# Minibinder mutations against an Enterococcaceae PRD domain-containing protein

Target sequence: MIRQKLIVLEESGIIDAEVHNYVLAVCEYLKEKQVIKEEQEADVFLTHLAMAAARQKSGEKVNALEPFIKEQIISDPQYLHSQSLWQELSELAAIDFDDSELDYFYLHICNMLNEG

Starting binder sequence: SKLFRKYRLLVGVVRAEGVQTEEGVRAAIDIAMDPDDSPEAVEILLDIARQMAEALRNGDEERLDEIFRDALNRVQ

This is the structural model for those sequences.
């Protein structure tokens, strides 16, 4: 599902090849580290990552998450794990994300980890 | 709660993508919820997502804040 979506996003000009390859590398990393068993578990996170990376390259900003949602994410039992995992994933490419994007990454990673 | 976690996912999708259409609302619900979720849970989140989409269409950040705060009482 994610692989087909990345093809469509690139063909439509929403992402470029660098973003497409980054998201694929993240997907393979998640599988190699057994964070996910099947790619579908990461579909939401990976789709968000593709859009976030495209925003970063175009200079578009994401709307900040509401403070009360950020507080709930910080209270998630998987929160520290989500931060550690994101550190690893961010090193797979030289894309520097705005701070507002990080809260969304933690949200989606926490949800992905709670599904596993 | 499980409904709160789905609400959180729904907020993440709707807020990040700026969802403003019924089609987008339905897609966000499909992302956030499982086929096994009760009809009542689906109706709660669908109503919240529709209100968020309307507020986003209107550019009404104060209304959006009200919707998020009010929704907390409904999903806990």
């Amino acid at each position: 599902m994610i692989r087909q979506k990345l093809i469509v996003l690139e063909e439509s000009g929403i992402i470029d090849a660098e973003v497409h390859n980054y998201v694929l590398a993240v997907c393979e990393y998640l599988k190699e580290k057994q964070v996910i068993k099947e790619e579908q578990e990461a579909d939401v996170f990976l789709t968000h990552l593709a859009m976030a990376a495209a925003r970063q390259k175009s200079g578009e900003k994401v709307n900040a998450l509401e403070p009360f949602i950020k507080e709930q994410i910080i209270s998630d039992p998987q929160y520290l794990h989500s931060q550690s995992l994101w550190q690893e994933l961010s090193e797979l490419a030289a894309i520097d994300f705005d701070d507002s994007e990080l809260d969304y990454f933690y949200l989606h990673i926490c949800n992905m980890l709670n599904e596993g | 709660s499980k409904l709160f976690r789905k609400y959180r996912l729904l907020v993440g999708v709707v807020r990040a993508e700026g969802v403003q259409t019924e089609e987008g609302v339905r897609a966000a619900i499909d992302i956030a919820m499982d086929p096994d979720d009760s009809p009542e849970a689906v109706e709660i989140l669908l109503d919240i997502a529709r209100q968020m989409a309307e507020a986003l269409r209107n550019g009404d950040e104060e209304r959006l804040d009200e919707i998020f705060r009010d929704a907390l009482n409904r999903v806990q």

All complexes of binder and target were modelled, so the structures and the binding outcomes are predictions rather than measurements.

## Helix 1 and its partners on the target

Step 1 was R8L. Predicted binding to the target after this mutation was greatly improved, and the variant became the incumbent, the running best on which further mutations were made. On binder helix 1, R8 had formed a salt bridge with target D76, hydrogen-bonded to target N111 and rested against target L107. Leucine gave those up and settled against target Q72. Losing polar contacts might look costly, but the nearby target surface includes I69, I73 and L107, and a compact nonpolar side chain probably suited it better than a long, charged one.

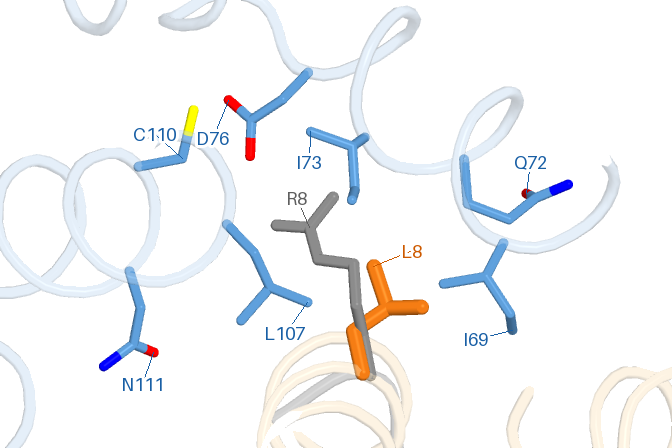
R8L beside target Q72, D76, L107 and N111, with the old side chain in gray, the new one in orange and target residues in blue. Each close-up shows one of several predicted models, with close polar atoms joined by dashes; the text follows the consensus of the predictions, so the two can differ.

Step 2 combined R15P and E17A, both on helix 1. The change badly hurt predicted binding and was dropped. Binder R15 had lain across target N63, L65, E66 and Y104, pairing its charge with E66, whereas binder E17 had no persistent partner. The variant could not be placed reliably on the target. Proline removes the arginine's reach and tends to disrupt a helix, so it was the likelier cause, although neither mutation was tested alone.

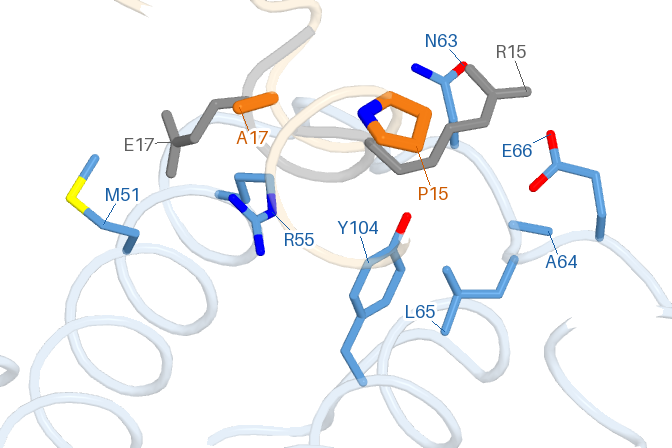
R15P and E17A laid onto the earlier design's pose, near target R55, N63, L65, E66 and Y104.

When G12A and R74K went into the binder in step 3, predicted affinity held about level, and the incumbent stayed. G12 on helix 1 had only grazed target Y104 and L107, and alanine's methyl group made fuller contact with both. Position 74 on helix 4 had no lasting target contact with either side chain. Binder F68 also picked up target F68, and binder L72 picked up target Q72, yet the extra packing brought no clear advantage.

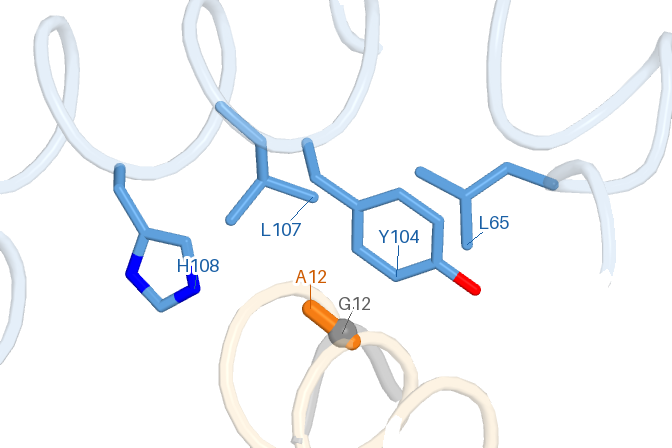
G12A with target L65, Y104, L107 and H108.

Step 4 paired R5L with R15N on helix 1. Computed binding after these mutations was greatly reduced, and no dependable bound arrangement emerged. Binder R5 had made a salt bridge with target D76 and a hydrogen bond with target N114, while binder R15 had bridged to target E66. Neutral replacements cannot keep either charge pair, which plausibly explains the loss, but the blame could not be divided between them.

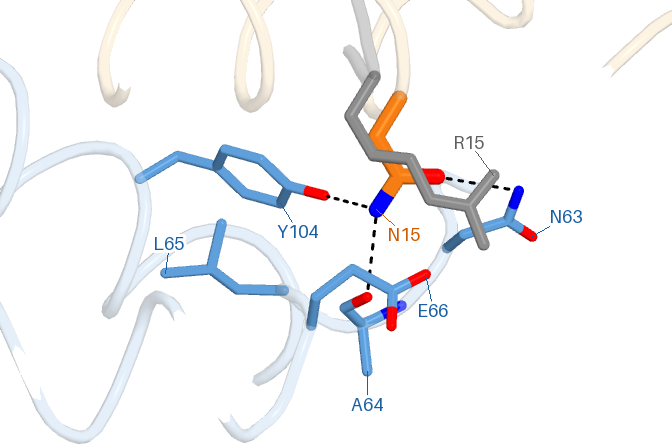
R15N with target N63, L65, E66 and Y104.

Step 5 introduced A16F on helix 1 and R69M on helix 4. This change severely hurt modelled binding. Binder A16 had sat against target Y104, and binder R69 against target F68. The variant's position on the target was too uncertain to read new contacts from. A phenyl ring may have been too large for the space alanine occupied, though losing R69 could also have mattered.

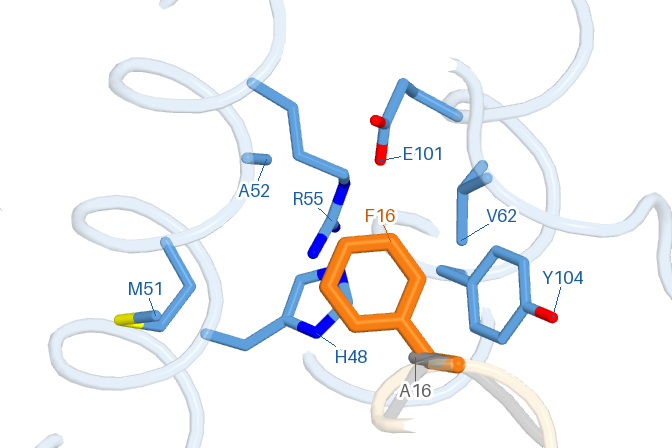
A16F superimposed on the earlier design's pose, among target H48, M51, R55 and Y104.

With R15E and E17R in the binder in step 6, predicted affinity fell sharply. The swap preserved the net charge of helix 1, but no convincing complex was found. Glutamate at position 15 would have faced target E66, turning an attraction into a likely repulsion, and arginine at 17 would have been near the positive target R55. The placement of the charges seemed to matter more than their sum.

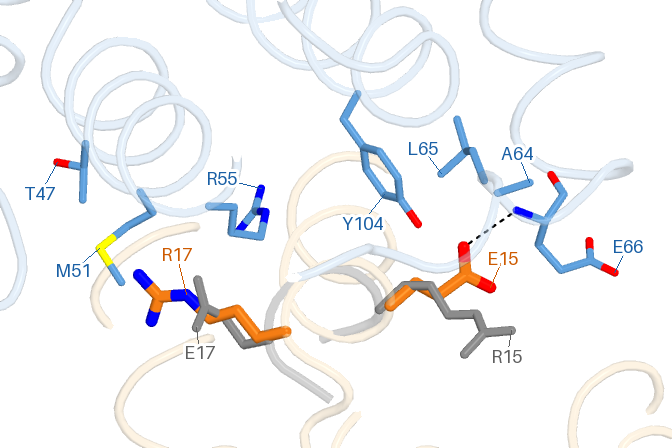
R15E and E17R with target M51, R55, E66 and Y104.

## The flanking contacts of helices 2 and 4

Step 7 was I31L on helix 2. Predicted binding after the mutation was reduced, so the incumbent still carried only R8L. Both isoleucine and leucine touched target V44. Elsewhere, binder L9 gained packing with target V44 and N111, and binder E17 gained a salt bridge with target R55, while binder R15 lost its packing against target E66. The different branching may have shifted how the binder sat, but these contacts did not clearly explain the decline.

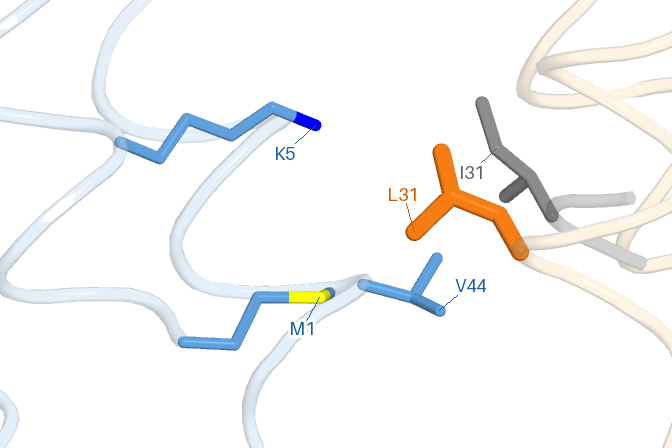
I31L with target M1, K5 and V44.

In step 8, the L72Q change on helix 4 was roughly neutral for predicted binding and was not kept. The binder's leucine had leaned on target F68, and glutamine did the same. Its methylene groups could presumably cover the ring well enough, suggesting that this position did not demand a wholly nonpolar residue.

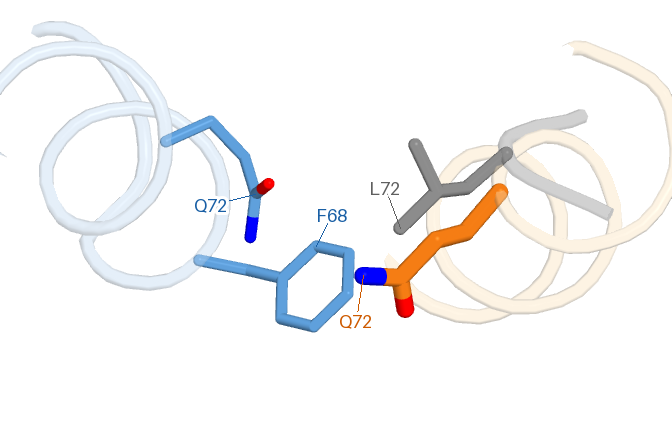
Binder L72Q next to target F68 and Q72.

## The surface around target Y104, L107 and V44

When G12A went in alone in step 9, computed affinity again held, and glycine was retained. As in step 3, alanine turned a glancing approach to target Y104 and L107 into proper packing. There appeared to be room for a methyl group, but little to gain from supplying one.

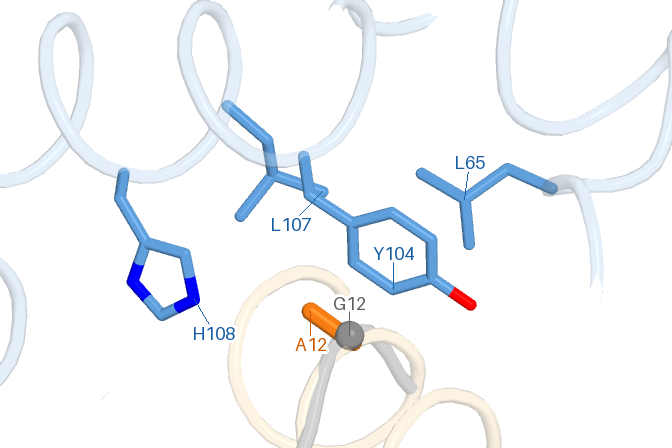
G12A facing target Y104 and L107, with L65 and H108 nearby.

Step 10 combined G12F on helix 1 with F68L on helix 4. Modelled binding after the pair was greatly reduced, with no trustworthy placement of the binder. G12 had lain close to target Y104 and L107, and binder F68 had rested on target E66 and I69. A ring at position 12 could have wedged helix 1 away from the target, although a contribution from F68L could not be excluded.

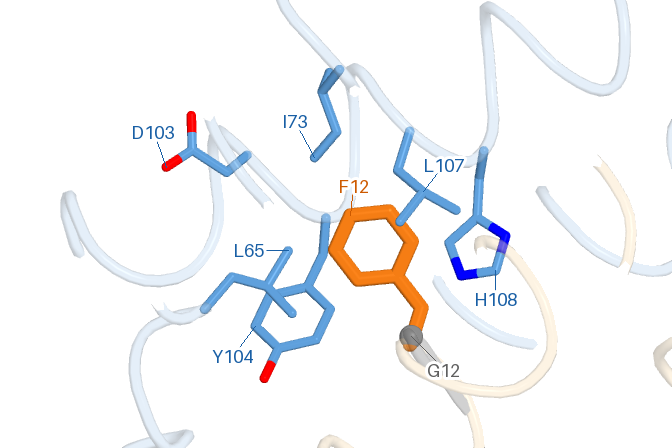
G12F laid onto the earlier design's pose, with target L65, Y104, L107 and H108.

In step 11, the G12M and E17I change on helix 1 heavily hurt predicted binding. Again the complex was too uncertain to assign contacts. Binder E17 had no stable target partner in the incumbent, so suspicion fell mainly on methionine crowding target Y104 and L107. Both bulky replacements of G12 came with a second mutation, but alongside the tolerated alanine they suggested a size limit.

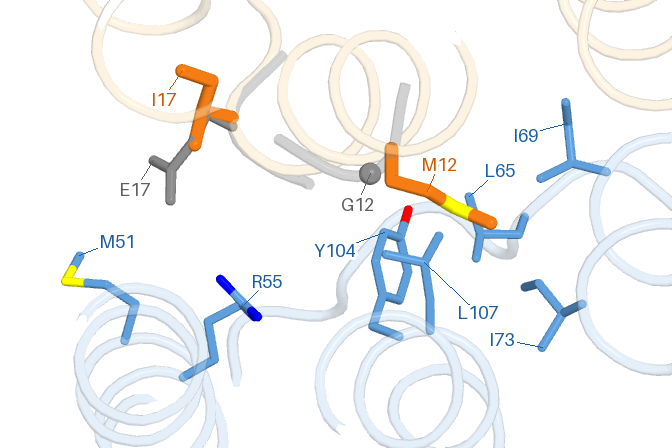
G12M and E17I overlaid on the earlier design's pose, with target M51, R55, Y104 and L107.

When L9A on helix 1 and I31L on helix 2 went in together in step 12, predicted affinity rose, and both joined R8L in the incumbent. Like the leucine before it, binder A9 only brushed target V44, L107, H108 and N111. Binder L31, however, now reached target D43 and T47 as well as V44. Binder R5 also gained hydrogen bonds to target N111, including through the backbone, and binder L8 gained contact with target L107.

The useful comparison is step 7, where I31L alone had been unfavorable. Shrinking position 9 may have made room for the two helices to settle more closely onto the target. L9A was never tested without I31L, so the evidence supported the pair.

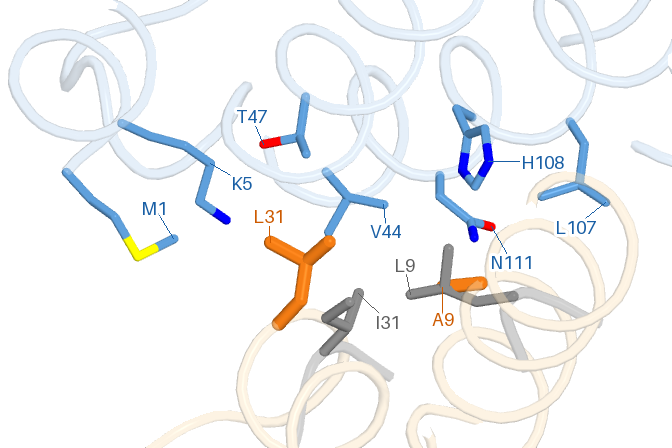
L9A and I31L with target V44, T47, L107, H108 and N111.

## The patch from target E66 to I73

Step 13 introduced L8F on helix 1 and L64F on helix 4. Computed binding after these mutations was reduced, and neither was kept. Binder F8 retained target Q72 and L107 and added I73, while binder F64 pressed against target E66, which leucine had scarcely reached. Binder F68 traded target E66 for target F68 and Q72. Meanwhile, binder F4 lost target Q72 and binder V11 lost target I69. The larger rings may have won their own contacts at the expense of their neighbors' fit.

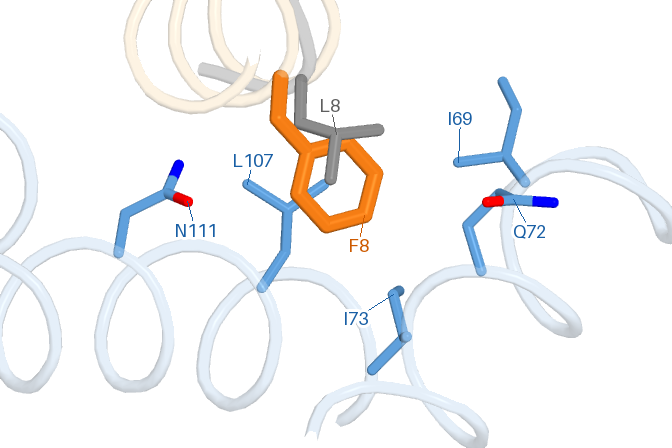
L8F with target I69, Q72, I73 and L107.

In step 14, the D65T and F68I change on helix 4 helped predicted binding, and both mutations entered the incumbent. Binder D65 had only skimmed target E66 and F68, placing a negative charge near another. Threonine removed that charge and packed against target F68. At binder position 68, phenylalanine had contacted target E66 and I69, whereas isoleucine contacted target F68 and I69, a wholly nonpolar set of partners.

The surroundings adjusted too. Binder Y7 and L8 gained target I69 as binder V11 lost it, binder L72 gained target Q72 as binder L8 lost it, and binder R15 left target N63. Less repulsion and better hydrophobic fit were both plausible reasons for the improvement, and this step could not separate them.

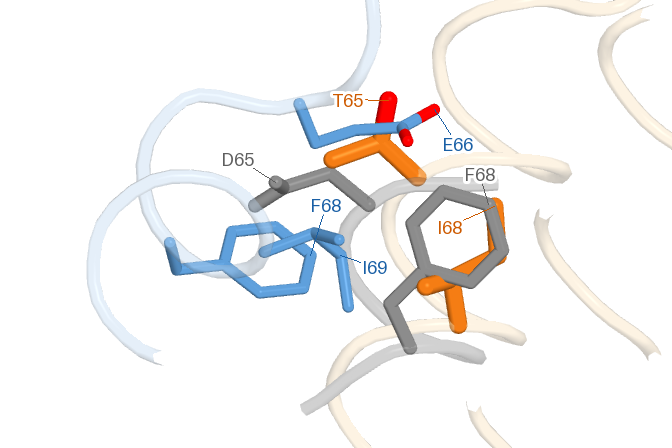
Binder D65T and F68I against target E66, F68 and I69.

With L8V in the binder in step 15, predicted affinity fell, so leucine stayed. L8 had spanned target I69 and L107, but the shorter valine reached only L107. Binder Y7 also lost target I69, and binder Q76 lost its hydrogen bond to target Q72. Being nonpolar was apparently not enough at position 8. Reach probably mattered, and valine's weaker preference for helices may have added to the cost.

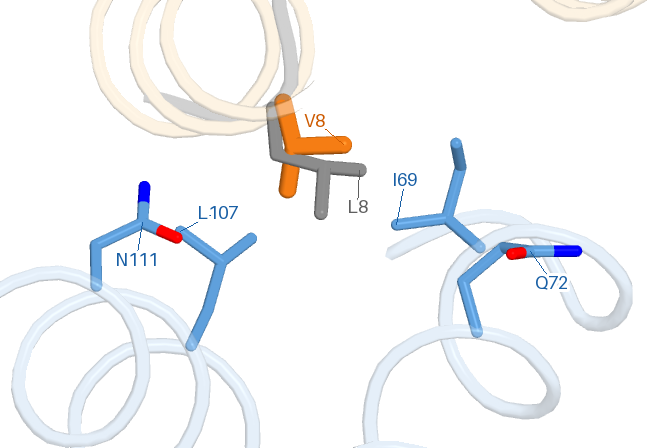
L8V with target I69, Q72, L107 and N111.

## The charged and polar rim

Step 16 was A16E on helix 1. Modelled binding after this single mutation was greatly reduced. Alanine had touched only target Y104, while glutamate also reached target H48 and R55 and formed a salt bridge with R55. However, binder E17, which by now packed against target M51 and bridged to R55, lost both interactions. The new glutamate seemed to take over its neighbor's partner while pushing a charge into a tight space, where shedding water would be costly.

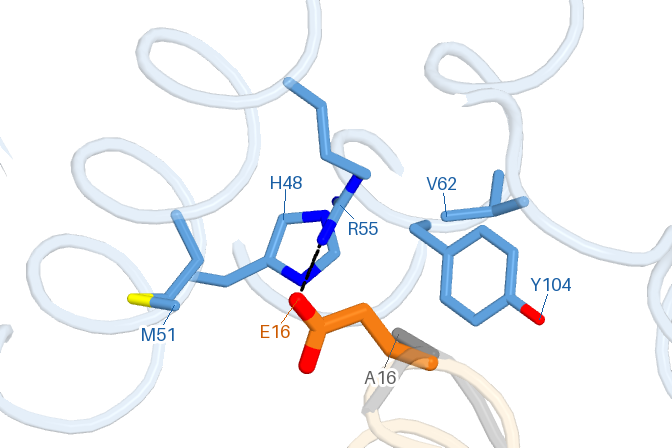
A16E among target H48, M51, R55 and Y104.

In step 17, the R5I and R15L change on helix 1 badly hurt predicted binding and left no credible docked structure. Binder R5 had bridged to target D76, hydrogen-bonded to N111 and lain against N111 and N114. Binder R15 had bridged to target E66 while covering L65 and Y104. Isoleucine and leucine could offer packing but none of the charge pairing. As in step 4, the arginines were removed together, so their separate contributions stayed unknown.

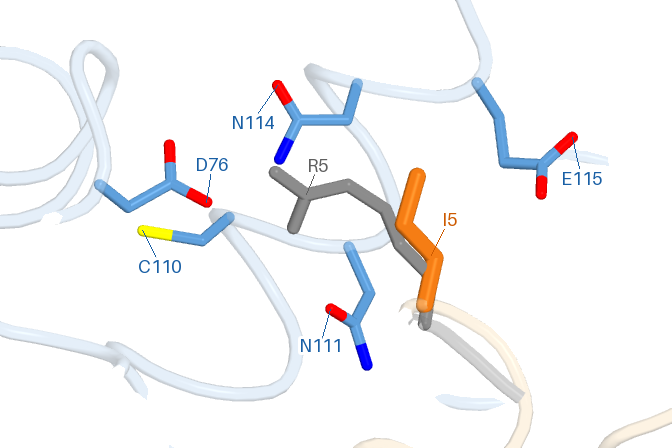
R5I with target D76, N111 and N114.

When Q76T went into the binder's terminal loop in step 18, computed affinity held about steady, and the incumbent was kept. Glutamine had hydrogen-bonded to target Q72, and threonine made no consistent target contact. A hydrogen bond from a chain end, probably mobile and competing with water, seemed to be worth little.

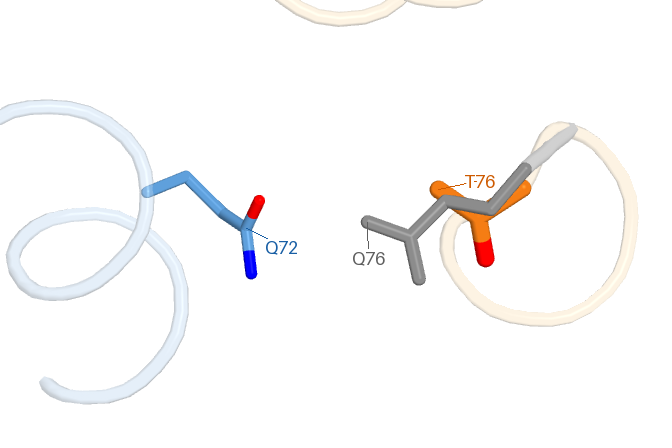
Binder Q76T near target Q72.

## The interface as a whole

The best design carried R8L, L9A, I31L, D65T and F68I. It was predicted to bind far better than the start, and its interface was modelled with confidence.

Its sequence: SKLFRKYLALVGVVRAEGVQTEEGVRAAIDLAMDPDDSPEAVEILLDIARQMAEALRNGDEERLTEIIRDALNRVQ

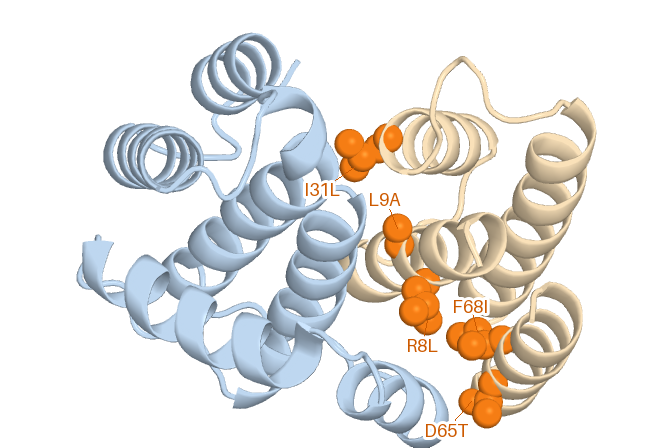
The whole final complex, with the target in pale blue, the binder in pale orange and the side chains that differ from the start as orange spheres.

The predictions favored a center of medium-sized aliphatic side chains: binder L8 spanning target I69 and L107, and binder L31 on target D43, V44 and T47, provided alanine accompanied it at position 9. On helix 4, they favored I68 together with an uncharged T65 against the target's F68 and I69 patch. Binder positions 12 and 16, facing target Y104, did best small, with glycine or alanine at 12 and alanine at 16.

Around that center, the favored design matched charges, with binder R5 at target D76, R15 at E66 and E17 at R55, although these residues were only ever mutated in pairs of changes. Binder positions 72, 74 and 76 tolerated the substitutions tried. The predictions argued against replacing the arginines at 5 and 15, adding bulk at 12 or 16, placing an acid at 16, shortening L8, or putting aromatic rings at 8 and 64 together. Extra contacts were a poor guide whenever neighboring residues lost theirs.